Side-chain substitutions in an antibody against a plant leucine-rich repeat protein

A tyrosine in a loop near the end of the target sequence meets both chains of the starting antibody Fv. The target is a leucine-rich repeat-containing N-terminal plant-type domain-containing protein from Nyssa sinensis. Every structure here is modelled, and whether a substitution strengthens, weakens or preserves binding is judged by computation, not measurement.

Target: MICLAFSFSSNLTDQSALLAFRNEITTDPNNILASNWTTKISFCNWVGVSCSRQRQRVRALELRNMGLQGTISPYVGNLSFLVKLDLRNNSFHGPLTHEIGRLSRMKALILQENKIQGIIPPTLFHCRLLQRISLSNNLFSGQIPEELGTLSKVQILYLGFNNFTGTIPSSLANLSTLQSCCGYLPTLP

Starting antibody: VH: QVQLVQSGAEVKKPGSSVKVSCKASGYTSTSNRAHWVRQAPGQGLEWMGVISIKNKQKDYNQRFKGRVTITADESTSTAYMELSSLRSEDTAVYYCAREKDDDMSLSYWGQGTLVTVSS VL: DIVMTQTPLSLSVTPGQPASISCRSSRSFGLIFIFHFQHWYLQKPGQSPQLLIYKISKRYIGVPDRFSGSGSGTDFTLKISRVEAEDVGVYYCSQALFRPFTFGQGTKLEIK

Numbering is sequential along each chain. HC and LC mark the antibody's heavy and light chains; unprefixed residues belong to the target. The reference is the best design so far.

Round 1. HC S29Y/R33L alters CDR-H1, where HC Ser29 has no lasting contact and HC Arg33 rests against Phe161. The variant is predicted to bind better and becomes the reference. HC Tyr29 reaches Asn65, Arg88 and Asn89 and hydrogen-bonds to Glu113, while HC Leu33 covers Asn137 and Phe161. Either the tyrosine's reach or the leucine's nonpolar surface could explain the gain.

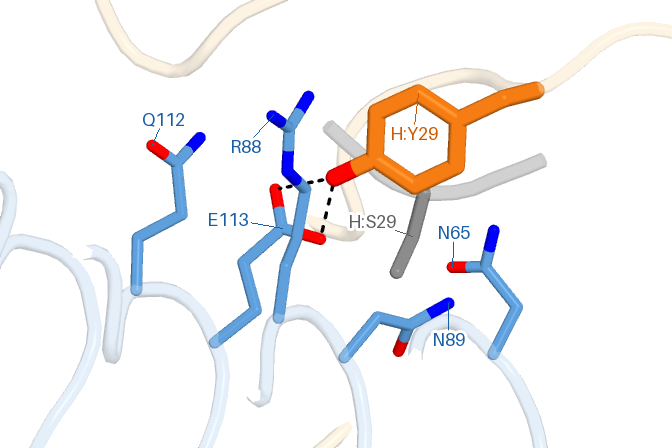
HC S29Y near Asn65, Arg88, Asn89 and Glu113, with the old side chain gray (overlaid on the new pose), the new one orange and target residues blue. Each close-up shows one of several predicted models, with close polar atoms joined by dashes; the text goes by what most predictions agree on, which may be fewer bonds.

Round 2. Consider LC L97F/P100Q, at CDR-L3 positions lacking steady target contact. Predicted affinity rises, and both substitutions are kept. LC Phe97 only grazes Ile168, and LC Gln100 Tyr184, but the LC Arg99 backbone gains a hydrogen bond to Tyr184. The benefit may be indirect, through the loop's shape.

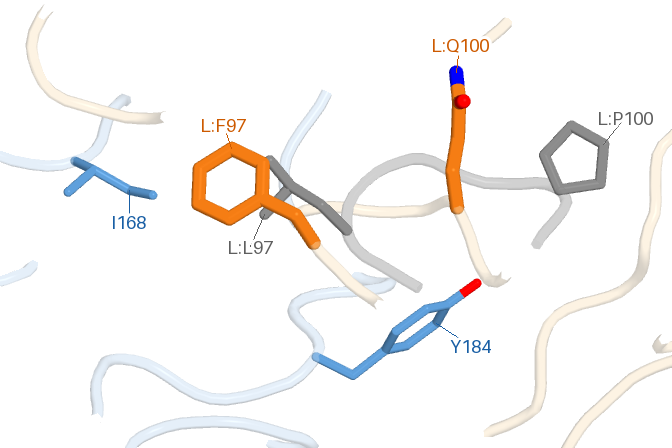
LC L97F/P100Q with Ile168 and Tyr184.

Round 3. HC Q57L/D101G with LC Q38L/F98Q replaces HC Gln57, hydrogen-bonded to Asn162 and Asn163; HC Asp101, paired with Gln112 and Arg132; LC Gln38, without steady contact; and LC Phe98, against Leu188 and bonded backbone to backbone with Leu185. In predicted binding the variant is about on par with the reference, which stands. HC Leu57 still lies against Phe161 and Asn162, HC Gly101 loses both partners, and LC Gln98 merely brushes the target. Gains and losses may cancel.

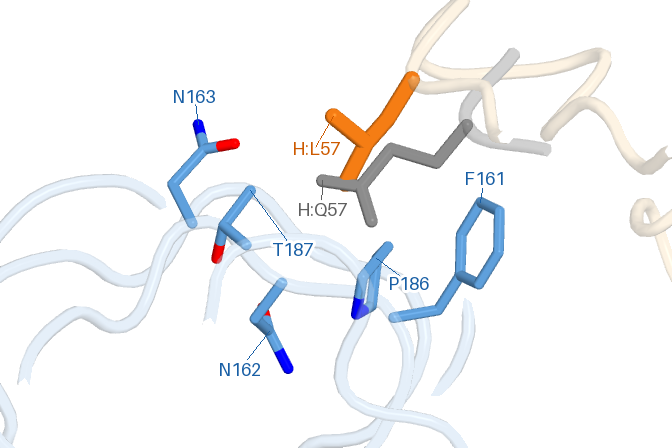
HC Q57L with Phe161, Asn162 and Asn163.

Round 4. HC Y29N/T30I/S52R with LC F37M changes HC Tyr29, on Asn65, Asn89 and Glu113; HC Thr30, grazing Glu113; HC Ser52, bonded to Asn137; and LC Phe37, against Tyr158, Cys181 and Gly183. The computed effect on binding is strongly negative, and the set is dropped. The model cannot place this variant reliably, so lost aromatic packing and crowding by arginine remain conjectures.

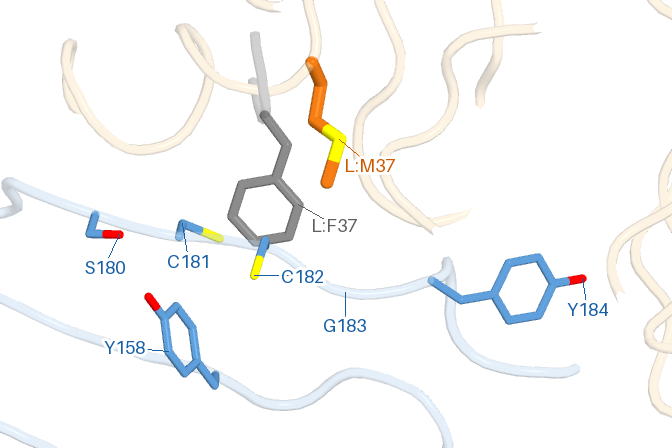
LC F37M with Tyr158, Cys181 and Gly183.

Round 5. HC Q57L/D102N with LC Q38L/F98Q revisits the round 3 set but spares HC Asp101, instead changing HC Asp102 in CDR-H3, which bonds to Ser136 and Asn137 and sits close to Glu113. The set is predicted to favor binding and becomes the reference. HC Asn102 hydrogen-bonds to Glu113 and Ser136, HC Leu57 adds Leu139, and LC Gln98 meets Ile168 while keeping the Leu185 bond. Replacing like-charge repulsion with a hydrogen bond is a plausible cause, though no variant isolates it.

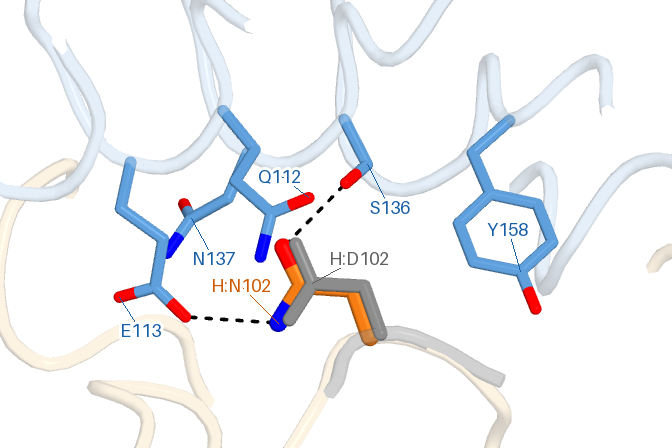
HC D102N with Glu113, Ser136 and Asn137.

Round 6. HC Leu33 lies against Asn137 and Phe161, and LC Arg99 bonds to Tyr184 and the Pro186 backbone. Carrying HC L33I and LC R99K, the antibody is expected to bind more weakly, so neither is kept. Both new residues retain the same partners, leaving the decline unexplained.

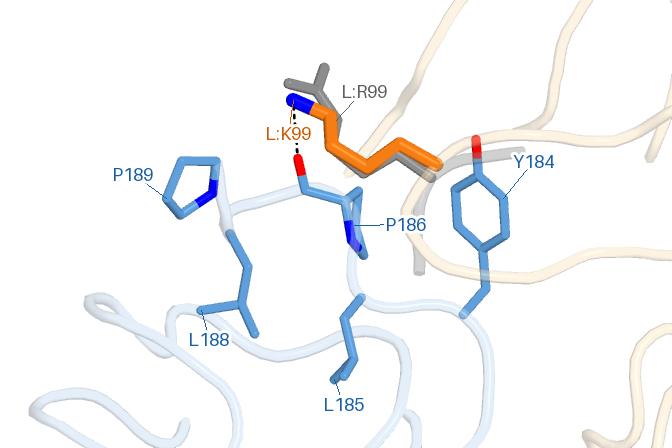
LC R99K with Tyr184 and Pro186.

Round 7. HC V50H with LC Q100E replaces a CDR-H2 valine against Phe161 and a glutamine grazing Tyr184. The variant is predicted to bind worse and is discarded. Both new residues contact Tyr184, but HC Asp59 loses its hydrogen bond to that tyrosine and its packing on Pro186. The larger histidine may disturb this arrangement.

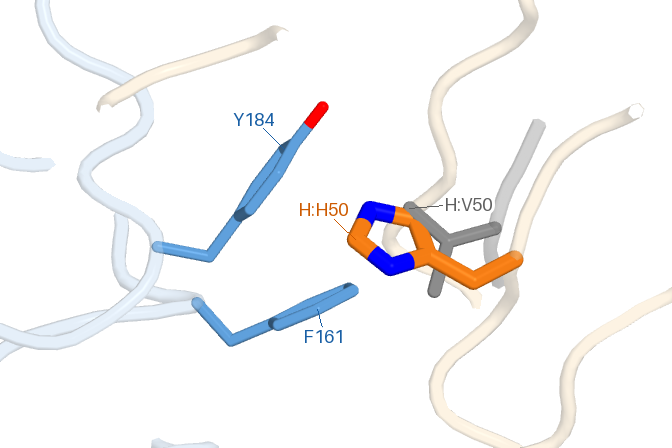
HC V50H with Phe161 and Tyr184.

Round 8. Consider HC D101G with LC K55T, where HC Asp101 hydrogen-bonds to Gln112 and LC Lys55, in CDR-L2, to Tyr158. Modelled affinity falls, and the reference stands. Neither replacement holds a contact, presumably because both are too short to span the gap.

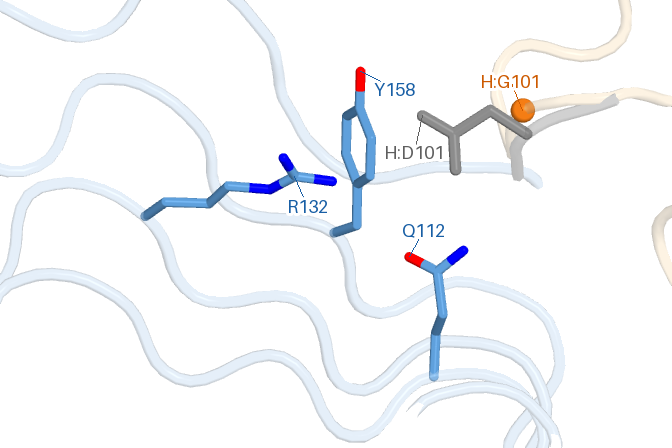
HC D101G with Gln112, Arg132 and Tyr158.

Round 9. HC D59W with LC K55T again changes the lysine bonded to Tyr158, now alongside the CDR-H2 aspartate holding Tyr184 and Pro186. The pair presumably makes the antibody inferior to the reference in predicted binding, and is dropped. HC Trp59 lies instead against Asn137 and Phe161, the pose shifts, and HC Tyr29 loses its partners. The bulky indole probably cannot take the aspartate's place.

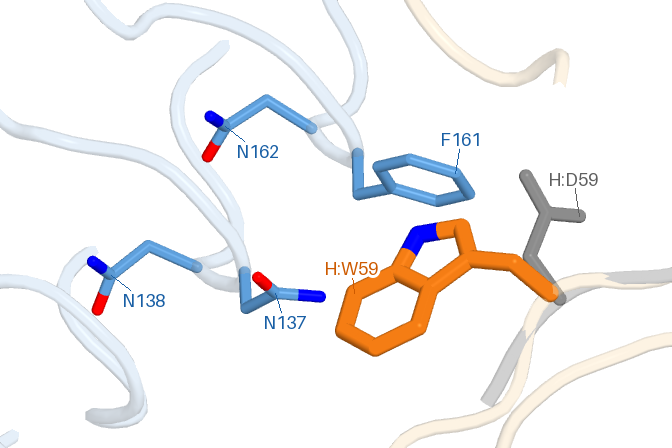
HC D59W near Asn137 and Phe161, with the old binder overlaid on the new pose.

Round 10. HC N102W/M104W with LC F35L/K58D changes HC Asn102, bonded to Glu113 and Ser136; HC Met104, against Tyr184; LC Phe35, on Cys181 and Cys182; and LC Lys58, without steady contact. The predicted effect is strongly negative, and none is retained. HC Trp104 still meets Tyr184, but HC Trp102 packs without hydrogen bonding and LC Leu35 leaves the cysteines. HC Tyr29 and HC Ser31 also lose their Glu113 bonds, suggesting that bulk disrupts this polar patch.

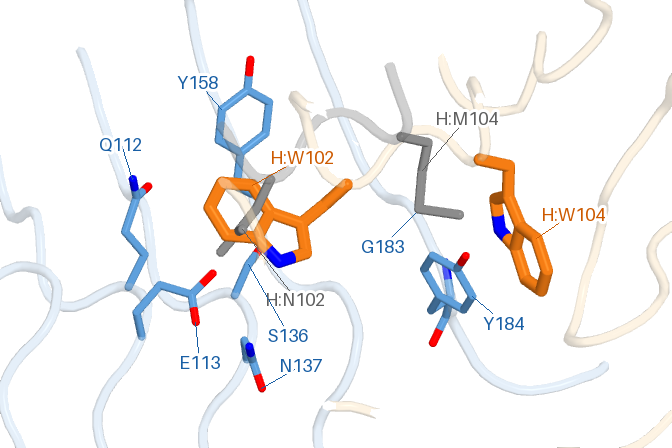
HC N102W/M104W with Glu113, Ser136, Tyr158 and Tyr184.

Round 11. HC L33F/D59Y/D103I with LC R99Y replaces HC Leu33, on Asn137 and Phe161; HC Asp59 and LC Arg99, both holding Tyr184 and Pro186; and HC Asp103, grazing Tyr158. The set is computed to be highly unfavorable for binding and is discarded. HC Phe33 keeps its partners, HC Tyr59 moves to Phe161, and LC Tyr99 lies along Tyr184 to Pro186 without hydrogen bonds. Packing apparently cannot replace the polar contacts to this loop.

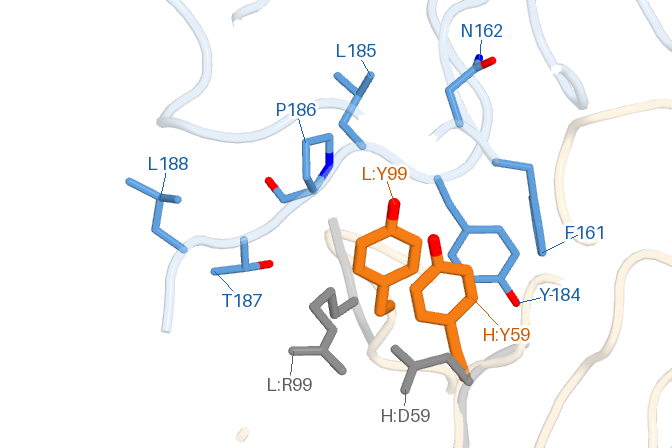
LC R99Y and HC D59Y with Phe161, Tyr184, Leu185 and Pro186.

Round 12. HC Asn102 bonds to Glu113 and Ser136, while LC Gln98 holds Ile168 and Leu185. Carrying HC N102Q and LC Q98A, the antibody is probably a weaker binder in the model, and the reference stands. HC Gln102 keeps the Glu113 bond but loses that to Ser136, perhaps because it is too long. LC Ala98 only skims Leu185 and Leu188.

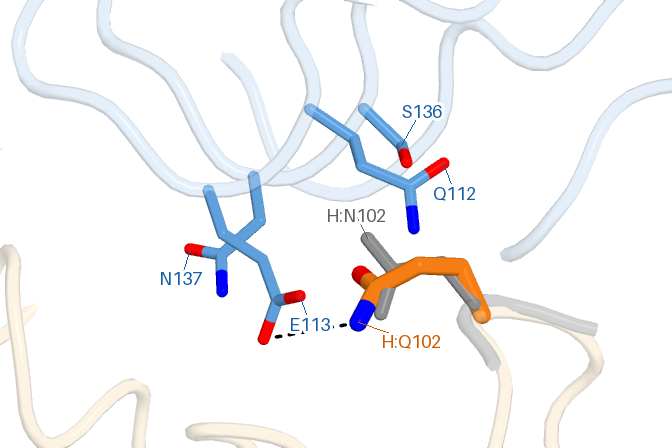
HC N102Q with Glu113 and Ser136.

Round 13. HC Y29K with LC Q98S replaces the tyrosine on Asn65, Asn89 and Glu113 and the glutamine on Ile168 and Leu185. The variant is predicted to bind worse and is dropped. HC Lys29 only brushes Asn65, and LC Ser98 keeps the backbone bond but misses Ile168. Lost packing at either site could be responsible.

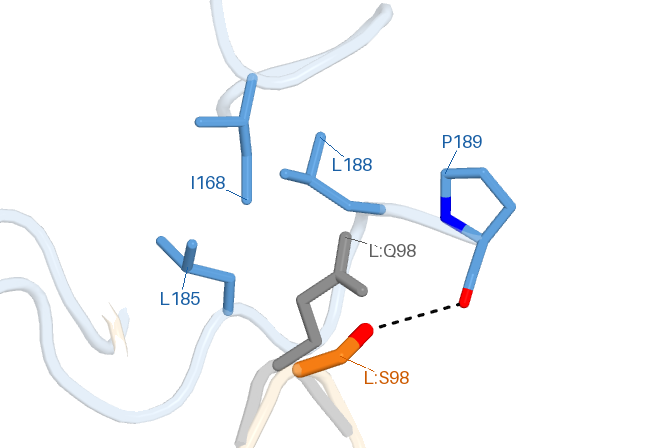
LC Q98S with Ile168 and Leu185.

Round 14. Consider HC V50L/K58R, where HC Val50 meets Phe161 and HC Lys58 grazes Pro186. Predicted affinity is lowered, so neither is kept. HC Leu50 adds Tyr184, HC Arg58 brushes Phe161, and HC Asp101 gains salt bridges to Arg88 and Arg132. These contacts do not explain the decline, although round 7 also hints at limited room around HC Val50.

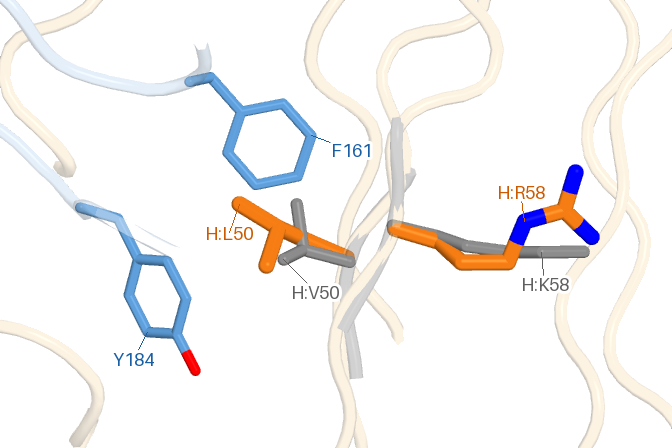
HC V50L/K58R with Phe161 and Tyr184.

Round 15. HC S31N/N102S with LC I34F/F101V changes HC Ser31 and HC Asn102, both bonded to Glu113, and LC Ile34 and LC Phe101, which graze Leu178 and Tyr184 respectively. In predicted binding the variant is far inferior to the reference and is discarded. HC Ser102 still bonds to Ser136, but neither HC replacement bonds to Glu113, and both LC replacements lose contact. Leaving the glutamate with fewer partners is a likely contributor.

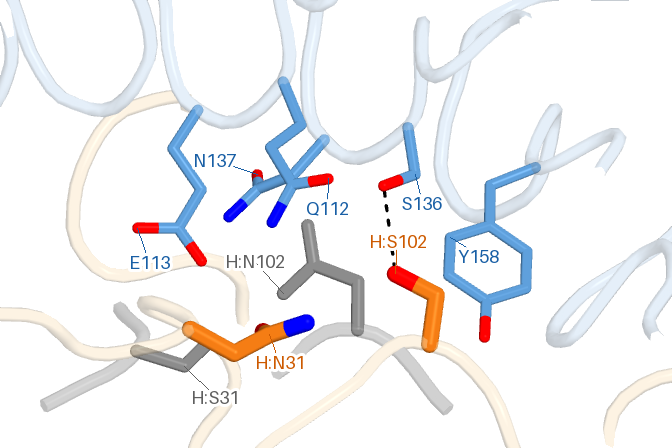
HC S31N/N102S with Glu113, Ser136 and Asn137.

The best design is that of round 5, carrying HC S29Y/R33L/Q57L/D102N and LC Q38L/L97F/F98Q/P100Q. It has a confidently modelled interface and is predicted to bind far better than the starting antibody.

Final antibody: VH: QVQLVQSGAEVKKPGSSVKVSCKASGYTYTSNLAHWVRQAPGQGLEWMGVISIKNKLKDYNQRFKGRVTITADESTSTAYMELSSLRSEDTAVYYCAREKDNDMSLSYWGQGTLVTVSS VL: DIVMTQTPLSLSVTPGQPASISCRSSRSFGLIFIFHFLHWYLQKPGQSPQLLIYKISKRYIGVPDRFSGSGSGTDFTLKISRVEAEDVGVYYCSQAFQRQFTFGQGTKLEIK

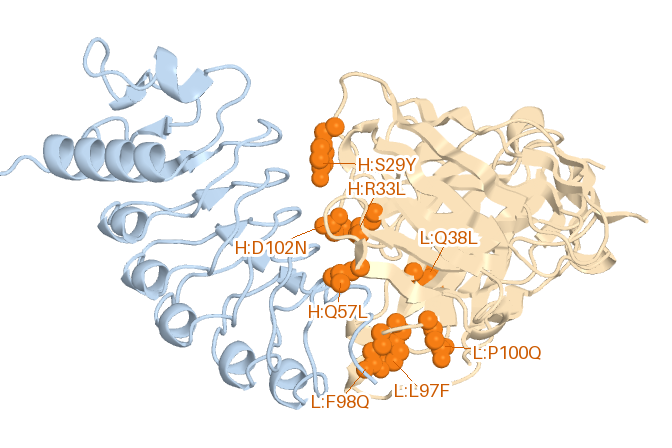
The final complex, with the target pale blue, the antibody pale orange and side chains that differ from the start as orange spheres.

Because substitutions are tested in groups, preferences at single positions are inferences. Around Glu113, the predictions favor neutral hydrogen-bond donors: HC Tyr29, HC Ser31, HC Asn32 and HC Asn102, the last sized to reach Ser136 too. Around Phe161 they favor aliphatic side chains of moderate size, namely HC Leu33, HC Val50 and HC Leu57. The stretch from Tyr184 to Pro186 suits hydrogen bonds from HC Asp59, LC Gln98 and LC Arg99, with packing from HC Trp47 and HC Met104. LC Phe35 and LC Phe37 supply aromatic cover for Cys181 and Cys182, while HC Asp101 and LC Lys55 provide polar reach to Gln112 and Tyr158.

The predictions disfavor a negative charge beside Glu113, aromatic bulk at HC positions 59 and 102, enlargement of HC Val50, and shortening of side chains that reach a partner. Above all, they favor preserving the hydrogen bonds to Glu113 and Tyr184 over adding packing at their expense.